# Shaping a nanobody against an IS110 family transposase

The target was an IS110 family transposase, possibly just one domain of it. Its binding site combined a helical face rich in alanine and aromatic side chains with neighbouring valine-bearing strands and loops.

Target sequence: MKYYSGLDVSLKETFISIVDEKGKIVKEEVVASESDAIAKCLLDQDKRYEVIGIESGQLSISMCKELRSFGLPVVCVDARHMAAALDFFRN

Starting nanobody, 116 residues: EVQLQASGGGLVQAGGSLRLSCAASRSIFSFLITGWYRQAPGKQRELVASIVDDGYRIYPDSVKGRFAISRDNAENTVYLQMNSLKPEDTAVYYCNTLDFDLRKFWGQGTQVTVSS

The two are predicted to dock like this:
């Protein structure tokens, strides 16, 4: 089963959604907007993510780089592009 | 309208290497994501490499360490370097793009055949 995640990063909190390849939401969680908290949540699911999309403004570029350093396949896209970018990776 | 032309396929022995090219009819800076897909007969198409506009590259585990995607902005071309080829890599390979207007474009495929 292939998994995908979307991250909505705000100043204090990040909303995490995890979906399967059919688009079914399998988990939603809110964590502190810190790279280690986000990475811990994602890695604790014991799932292989094909791609993780990050939505938001000014913070998403630095967060994207930090999460990539944990080995997570994070791409930084604005909200207008998020659904299309994730769909590209799904086929 | 974007035209993509994939080339560089052929017959190669296991352990060998090939370099595929995807030439675009316009600047590759207009692409948000470019990817290489492959499809073997009777199988679903699968992504084997992608590059995002900021240069970040993503590979599935099946090819990680063996395949490398790159781009050459002066040539408007995206490449796939395939090393340590296995018979399981035999497929038609396609390049695909998503531009910033969220339009998807597919190139014609190129056949890669890896003999044992």

Numbering runs sequentially along each chain, without an antibody scheme. Every structure and outcome here came from a prediction model, and none was measured in a lab.

Initially, the binder's I33 and L98 lay against the helical face around target F88, while its V52 and Y56 met target V75 and P73. Each step was compared with the working design, the best so far, which stayed unchanged unless swaps were kept.

## 1. L32I + S50A

L32I + S50A made the binder no better or worse in predicted binding, and neither swap was kept. In CDR1, isoleucine met target H81 just as leucine had. In CDR2, alanine settled against target F89, which serine had only grazed, but that extra nonpolar contact brought no evident benefit.

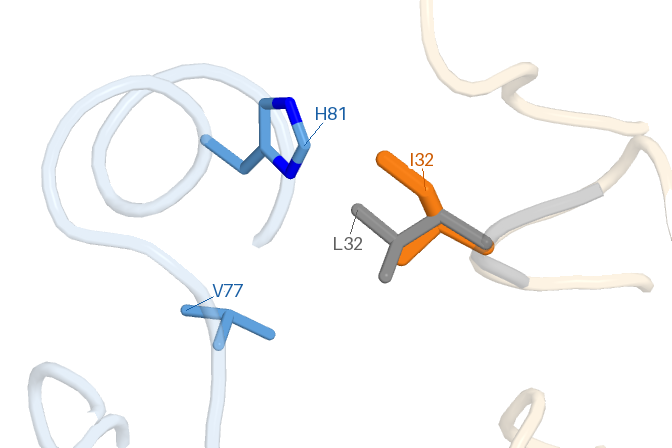
L32I beside target V77 and H81, with the old side chain gray, the new one orange and target residues blue. The close-ups each come from a single predicted structure, whose polar contacts are dashed; some don't hold up in repeat predictions, and the text doesn't count them.

## 2. L32P + S50R + L98I

The L32P + S50R + L98I variant showed poorer predicted binding. The model could not place it reliably, so its contacts were unknown. Proline constrains the backbone, arginine added charge and bulk near target F89, and isoleucine reshaped a side chain that had met target A84 and F88. Any could have been responsible.

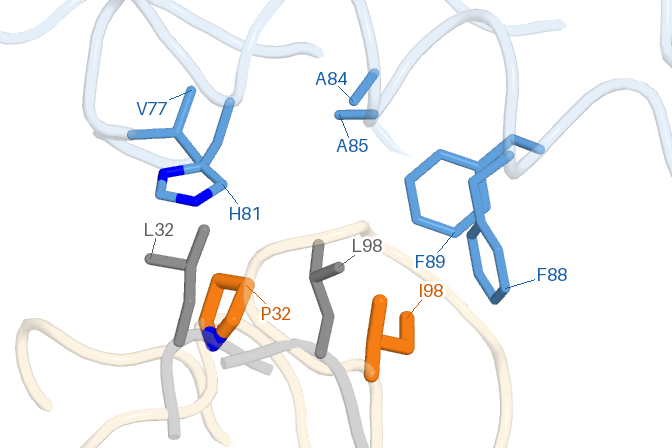
L98I and L32P near target H81, A84 and F88.

## 3. L102N

From what the model said, L102N likely enhanced binding greatly, and it entered the working design. This CDR3 leucine had rested against target H81 and A84. Asparagine preserved both contacts and added hydrogen bonds to H81 and the backbone of target R80. Its amide probably satisfied polar groups that leucine could only cover. Binder L32 also reached target V77, and binder L98 reached A85.

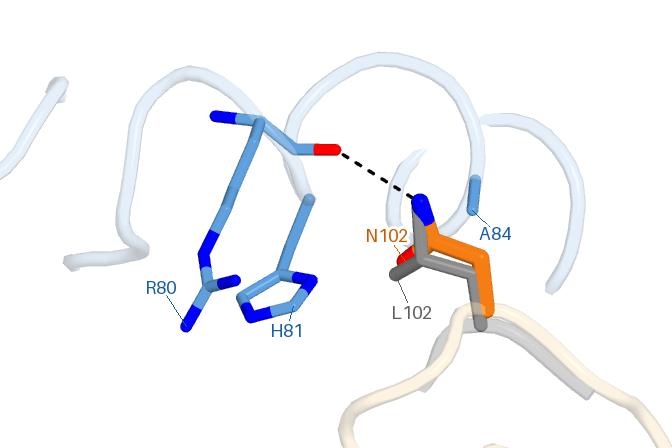
L102N with target R80, H81 and A84.

## 4. L98F

L98F made the binder far worse in predicted binding. Leucine had fitted against target A84, A85 and F88, whereas the variant had no dependable placement. Alanines let a partner approach a helix closely, so a rigid phenyl ring may have been too bulky here.

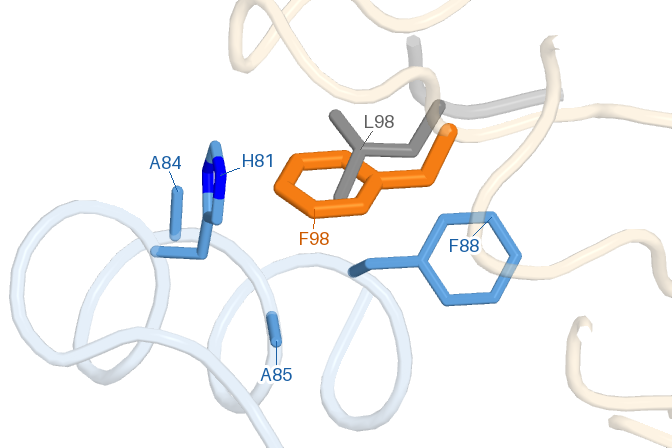
L98F beside target A84, A85 and F88.

## 5. L32I + L98P + N102S

The L32I + L98P + N102S variant showed much poorer predicted binding, and its position was uncertain. Proline removed the leucine facing the target's alanines, and serine removed the amide that had bonded to target R80 and H81. Both were plausible costs, though neither was isolated.

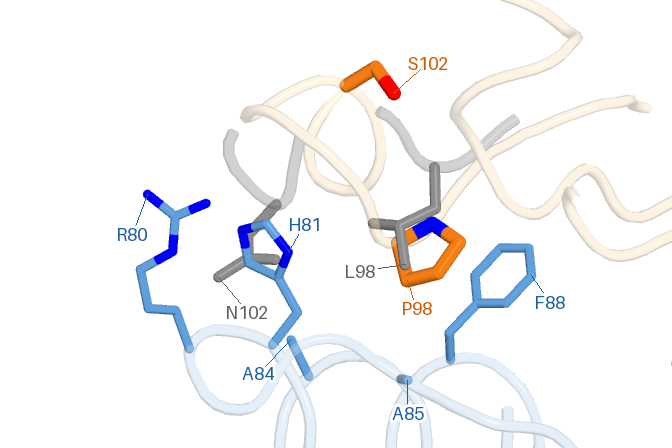
L98P and N102S near target R80, H81, A84 and F88.

## 6. I33E

According to the model, I33E likely diminished binding sharply. The CDR1 isoleucine had nestled among target A85, F88 and F89. No reliable arrangement emerged with glutamate, probably because burying a carboxylate there would strip away its water without offering a compensating charge.

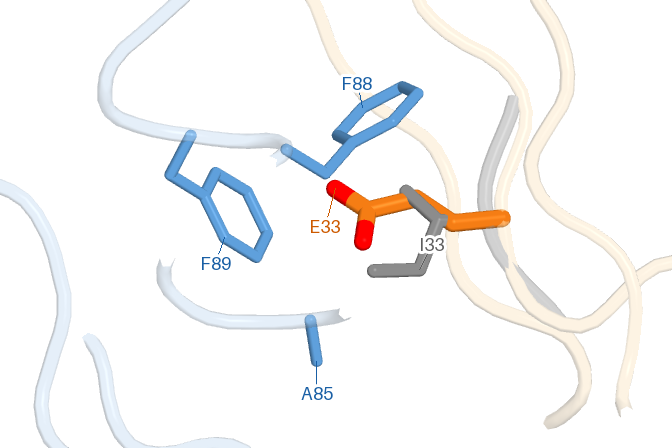
I33E, laid onto the earlier design's pose, with target A85, F88 and F89.

## 7. I33D + D54T

I33D + D54T was predicted to make the nanobody bind far worse, and the model could not settle on a complex. Aspartate again brought charge to the nonpolar patch, consistent with step 6. However, threonine also removed the acid that had formed a salt bridge with target R68, so the blame could not be divided.

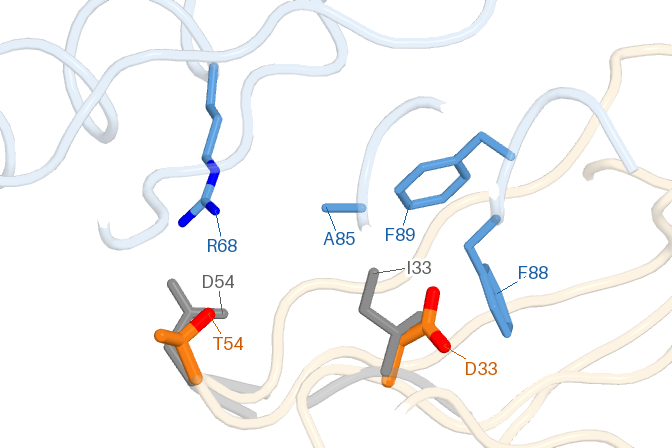
I33D and D54T, laid onto the earlier design's pose, with target R68, A85, F88 and F89.

## 8. Y56G + N102S

The Y56G + N102S variant showed far poorer predicted binding. In CDR2, tyrosine had covered target R68 and P73 and hydrogen-bonded to the backbone of L72, while glycine merely brushed R68. Serine at 102 lost both hydrogen bonds, apparently too short to replace asparagine. Two separate parts of the interface had thinned together.

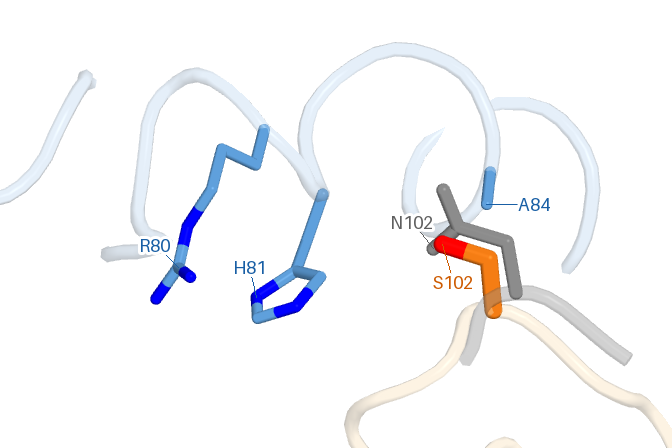
N102S with target R80, H81 and A84.

## 9. Y56D + N102Y

The model suggested that Y56D + N102Y likely weakened binding greatly, and it gave no trustworthy geometry. Aspartate could in principle pair with target R68, but lacked a ring to cover P73. Tyrosine at 102 put a large ring where a compact amide had fitted. Either change might explain the loss.

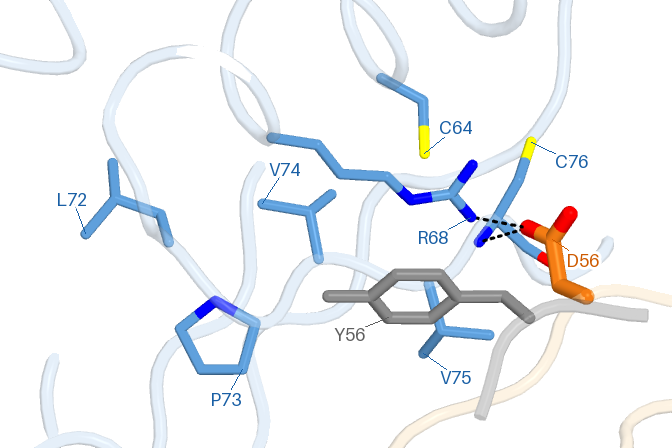
Y56D near target R68, L72 and P73.

## 10. V52L + K104Q

V52L + K104Q made the binder better in predicted binding, and both swaps were kept. Leucine rested against target V75, which valine by then hardly reached. In CDR3, glutamine gave up lysine's salt bridge with target D87, but met F88 and hydrogen-bonded to N91. Binder W106 also gained contact with N91. The salt bridge thus seemed dispensable, although neither swap could take sole credit.

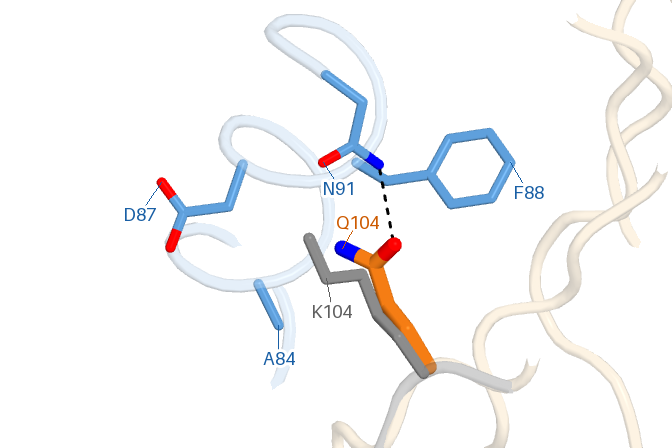
K104Q with target D87, F88 and N91.

## 11. F29S + L52W + Y56F

The F29S + L52W + Y56F variant showed better predicted binding and became the working design. Tryptophan extended position 52 from target V75 to V77, A85 and F89, its broad ring spanning strand and helix. Phenylalanine at 56 lost the hydrogen bond to target L72, kept R68 and P73, and added V75. Position 29 had no consistent target contact before or after.

Binder L32 lost target V77 and binder I33 lost F89, both now covered by tryptophan. Wider nonpolar coverage plausibly explained the gain, but the three swaps were not separated.

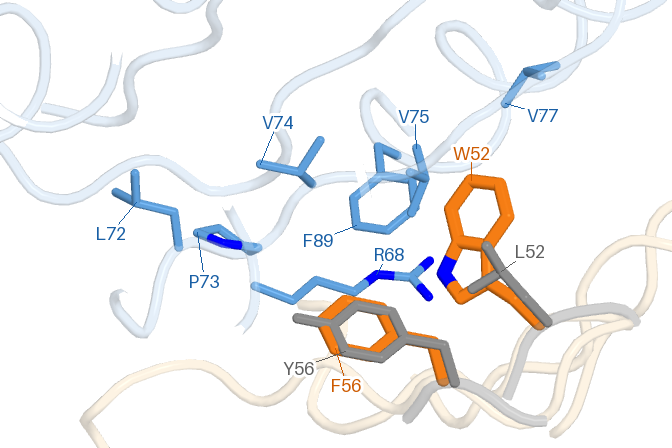
Y56F and L52W with target R68, P73, V75, V77 and F89.

## 12. N96Y

From what the model said, N96Y likely diminished binding severely. Both side chains at this CDR3 position touched target F88, so the explanation seemed to lie with the neighbours. Binder Y37 lost its hydrogen bond to the F88 backbone and its contact with N91, and binder N102 lost its bond to target H81. The larger ring probably shifted the interface, at a cost that new contacts from binder I33 and F100 did not repay.

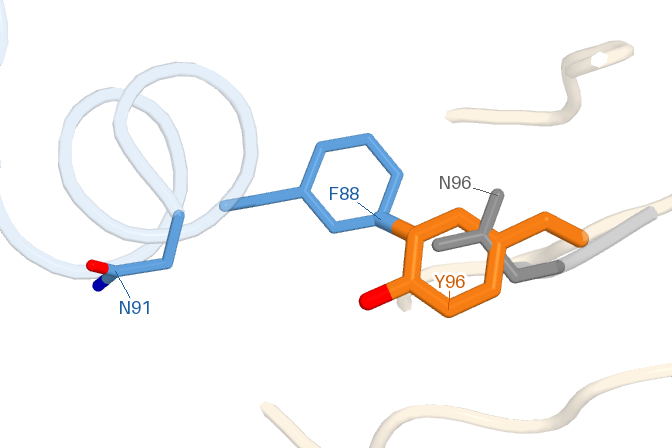
N96Y beside target F88 and N91.

## 13. F56I

F56I made the binder far worse in predicted binding. Phenylalanine had spanned target R68, P73 and V75, but isoleucine retained only R68. Since both are nonpolar, this single swap suggested that the ring's reach and flat shape mattered beyond hydrophobicity alone.

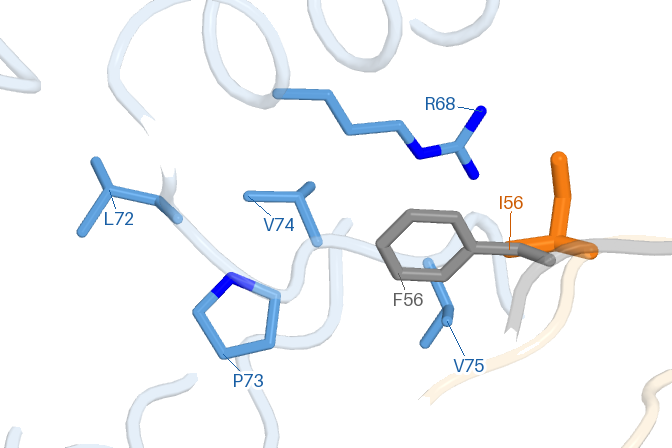
F56I with target R68, P73 and V75.

## 14. S50T + F56M + L98I

The S50T + F56M + L98I variant showed much poorer predicted binding and could not be positioned with confidence. Methionine removed the ring at 56, while threonine and isoleucine added branching near the backbone beside target F89 and F88, respectively. The loss was consistent with step 13, but could not be assigned to one swap.

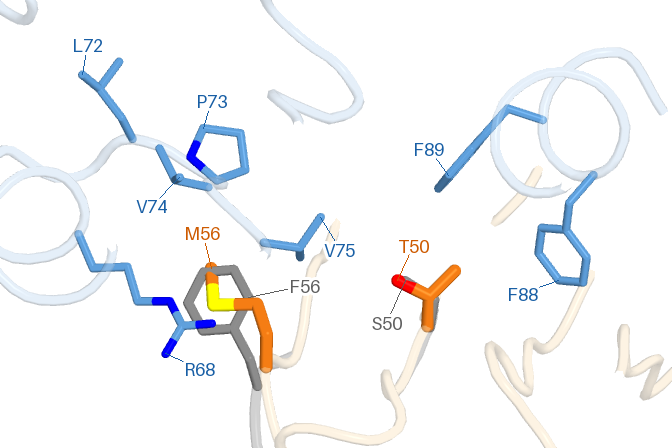
F56M and S50T near target R68, P73, V75 and F89.

## 15. G35D + D54S + L98F

By the model's account, G35D + D54S + L98F likely reduced binding greatly, with no clear placement. Aspartate introduced charge where a CDR1 glycine had skimmed target F88, and serine removed the partner of target R68. L98F had already fared badly alone, so little could be learned about the other two.

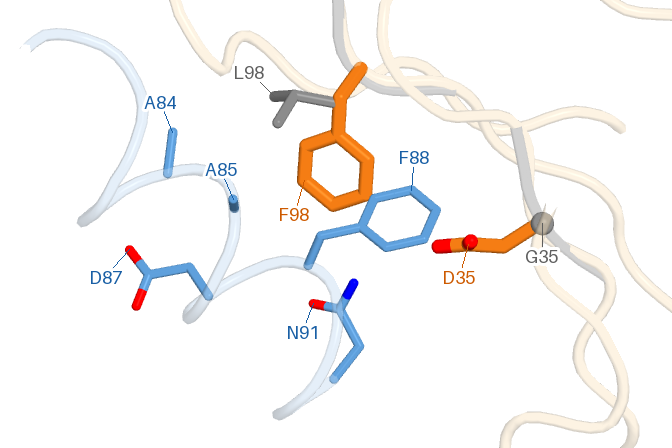
L98F and G35D, laid onto the earlier design's pose, with target A84, A85 and F88.

## 16. I33L + D54E + F100V

I33L + D54E + F100V was expected to make the nanobody bind far worse. Leucine kept target F88 but traded A85 for F89, and glutamate preserved the salt bridge to R68. Valine in CDR3 scarcely reached target H81, where phenylalanine had rested. Binder Y37 gained contacts with target F88 and N91, so the contacts only partly explained so large a drop.

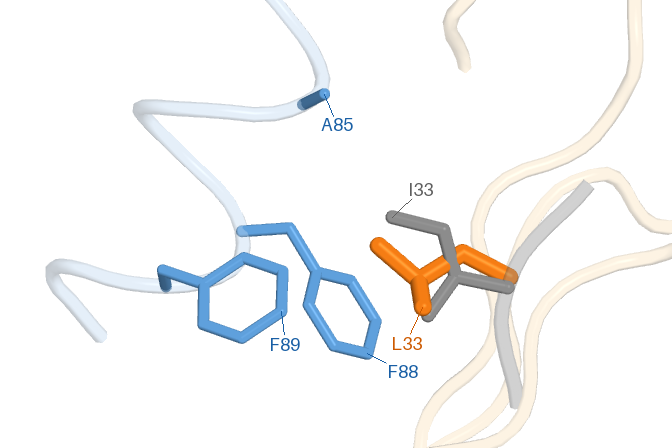
I33L with target A85, F88 and F89.

## 17. W52V + Q104K

The W52V + Q104K variant showed poorer predicted binding. Valine held only target V75, giving up V77, A85 and F89. Lysine lost the hydrogen bond to target N91 without recovering its salt bridge. Binder L32 and I33 regained their earlier contacts, but binder F56 lost V75. Restoring these two starting residues supported the value of W52 and Q104 as a pair.

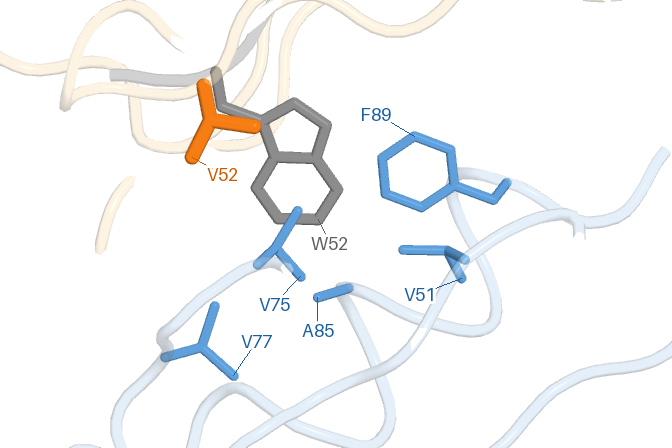
W52V with target V75, V77, A85 and F89.

## What this target wants from a binder

The best design came from step 11 and carried F29S + V52W + Y56F + L102N + K104Q. It was predicted to bind far better than the start, with moderate confidence in its interface.

Final sequence: EVQLQASGGGLVQAGGSLRLSCAASRSISSFLITGWYRQAPGKQRELVASIWDDGFRIYPDSVKGRFAISRDNAENTVYLQMNSLKPEDTAVYYCNTLDFDNRQFWGQGTQVTVSS

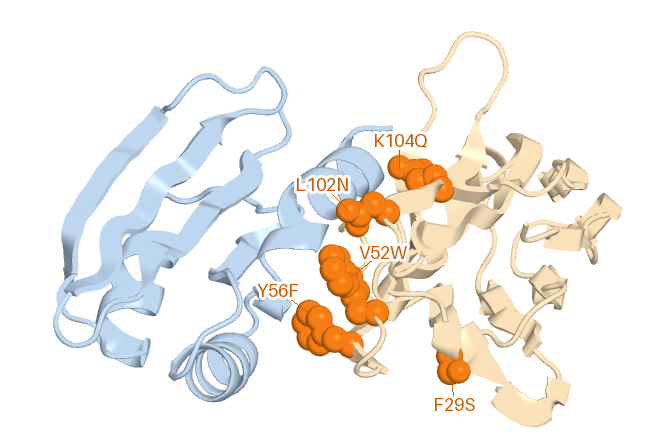
The final complex, with the target pale blue, the binder pale orange and side chains differing from the start as orange spheres.

The predictions favored a closely fitted nonpolar centre: binder I33 and L98 against target A85 and F88, W52 bridging strand and helix, and an aromatic ring at 56 over target R68, P73 and V75.

Around that centre, they favored amides: binder N102 bonding to target R80 and H81, the clearest single gain, and Q104 bonding to N91. Binder Y37 bonded to the F88 backbone, and binder D54 and D61 paired with target R68 and R48, though their individual worth was untested.

The predictions argued against an acid at binder position 33, bulky rings at 96 or 98, and losing the ring at 56.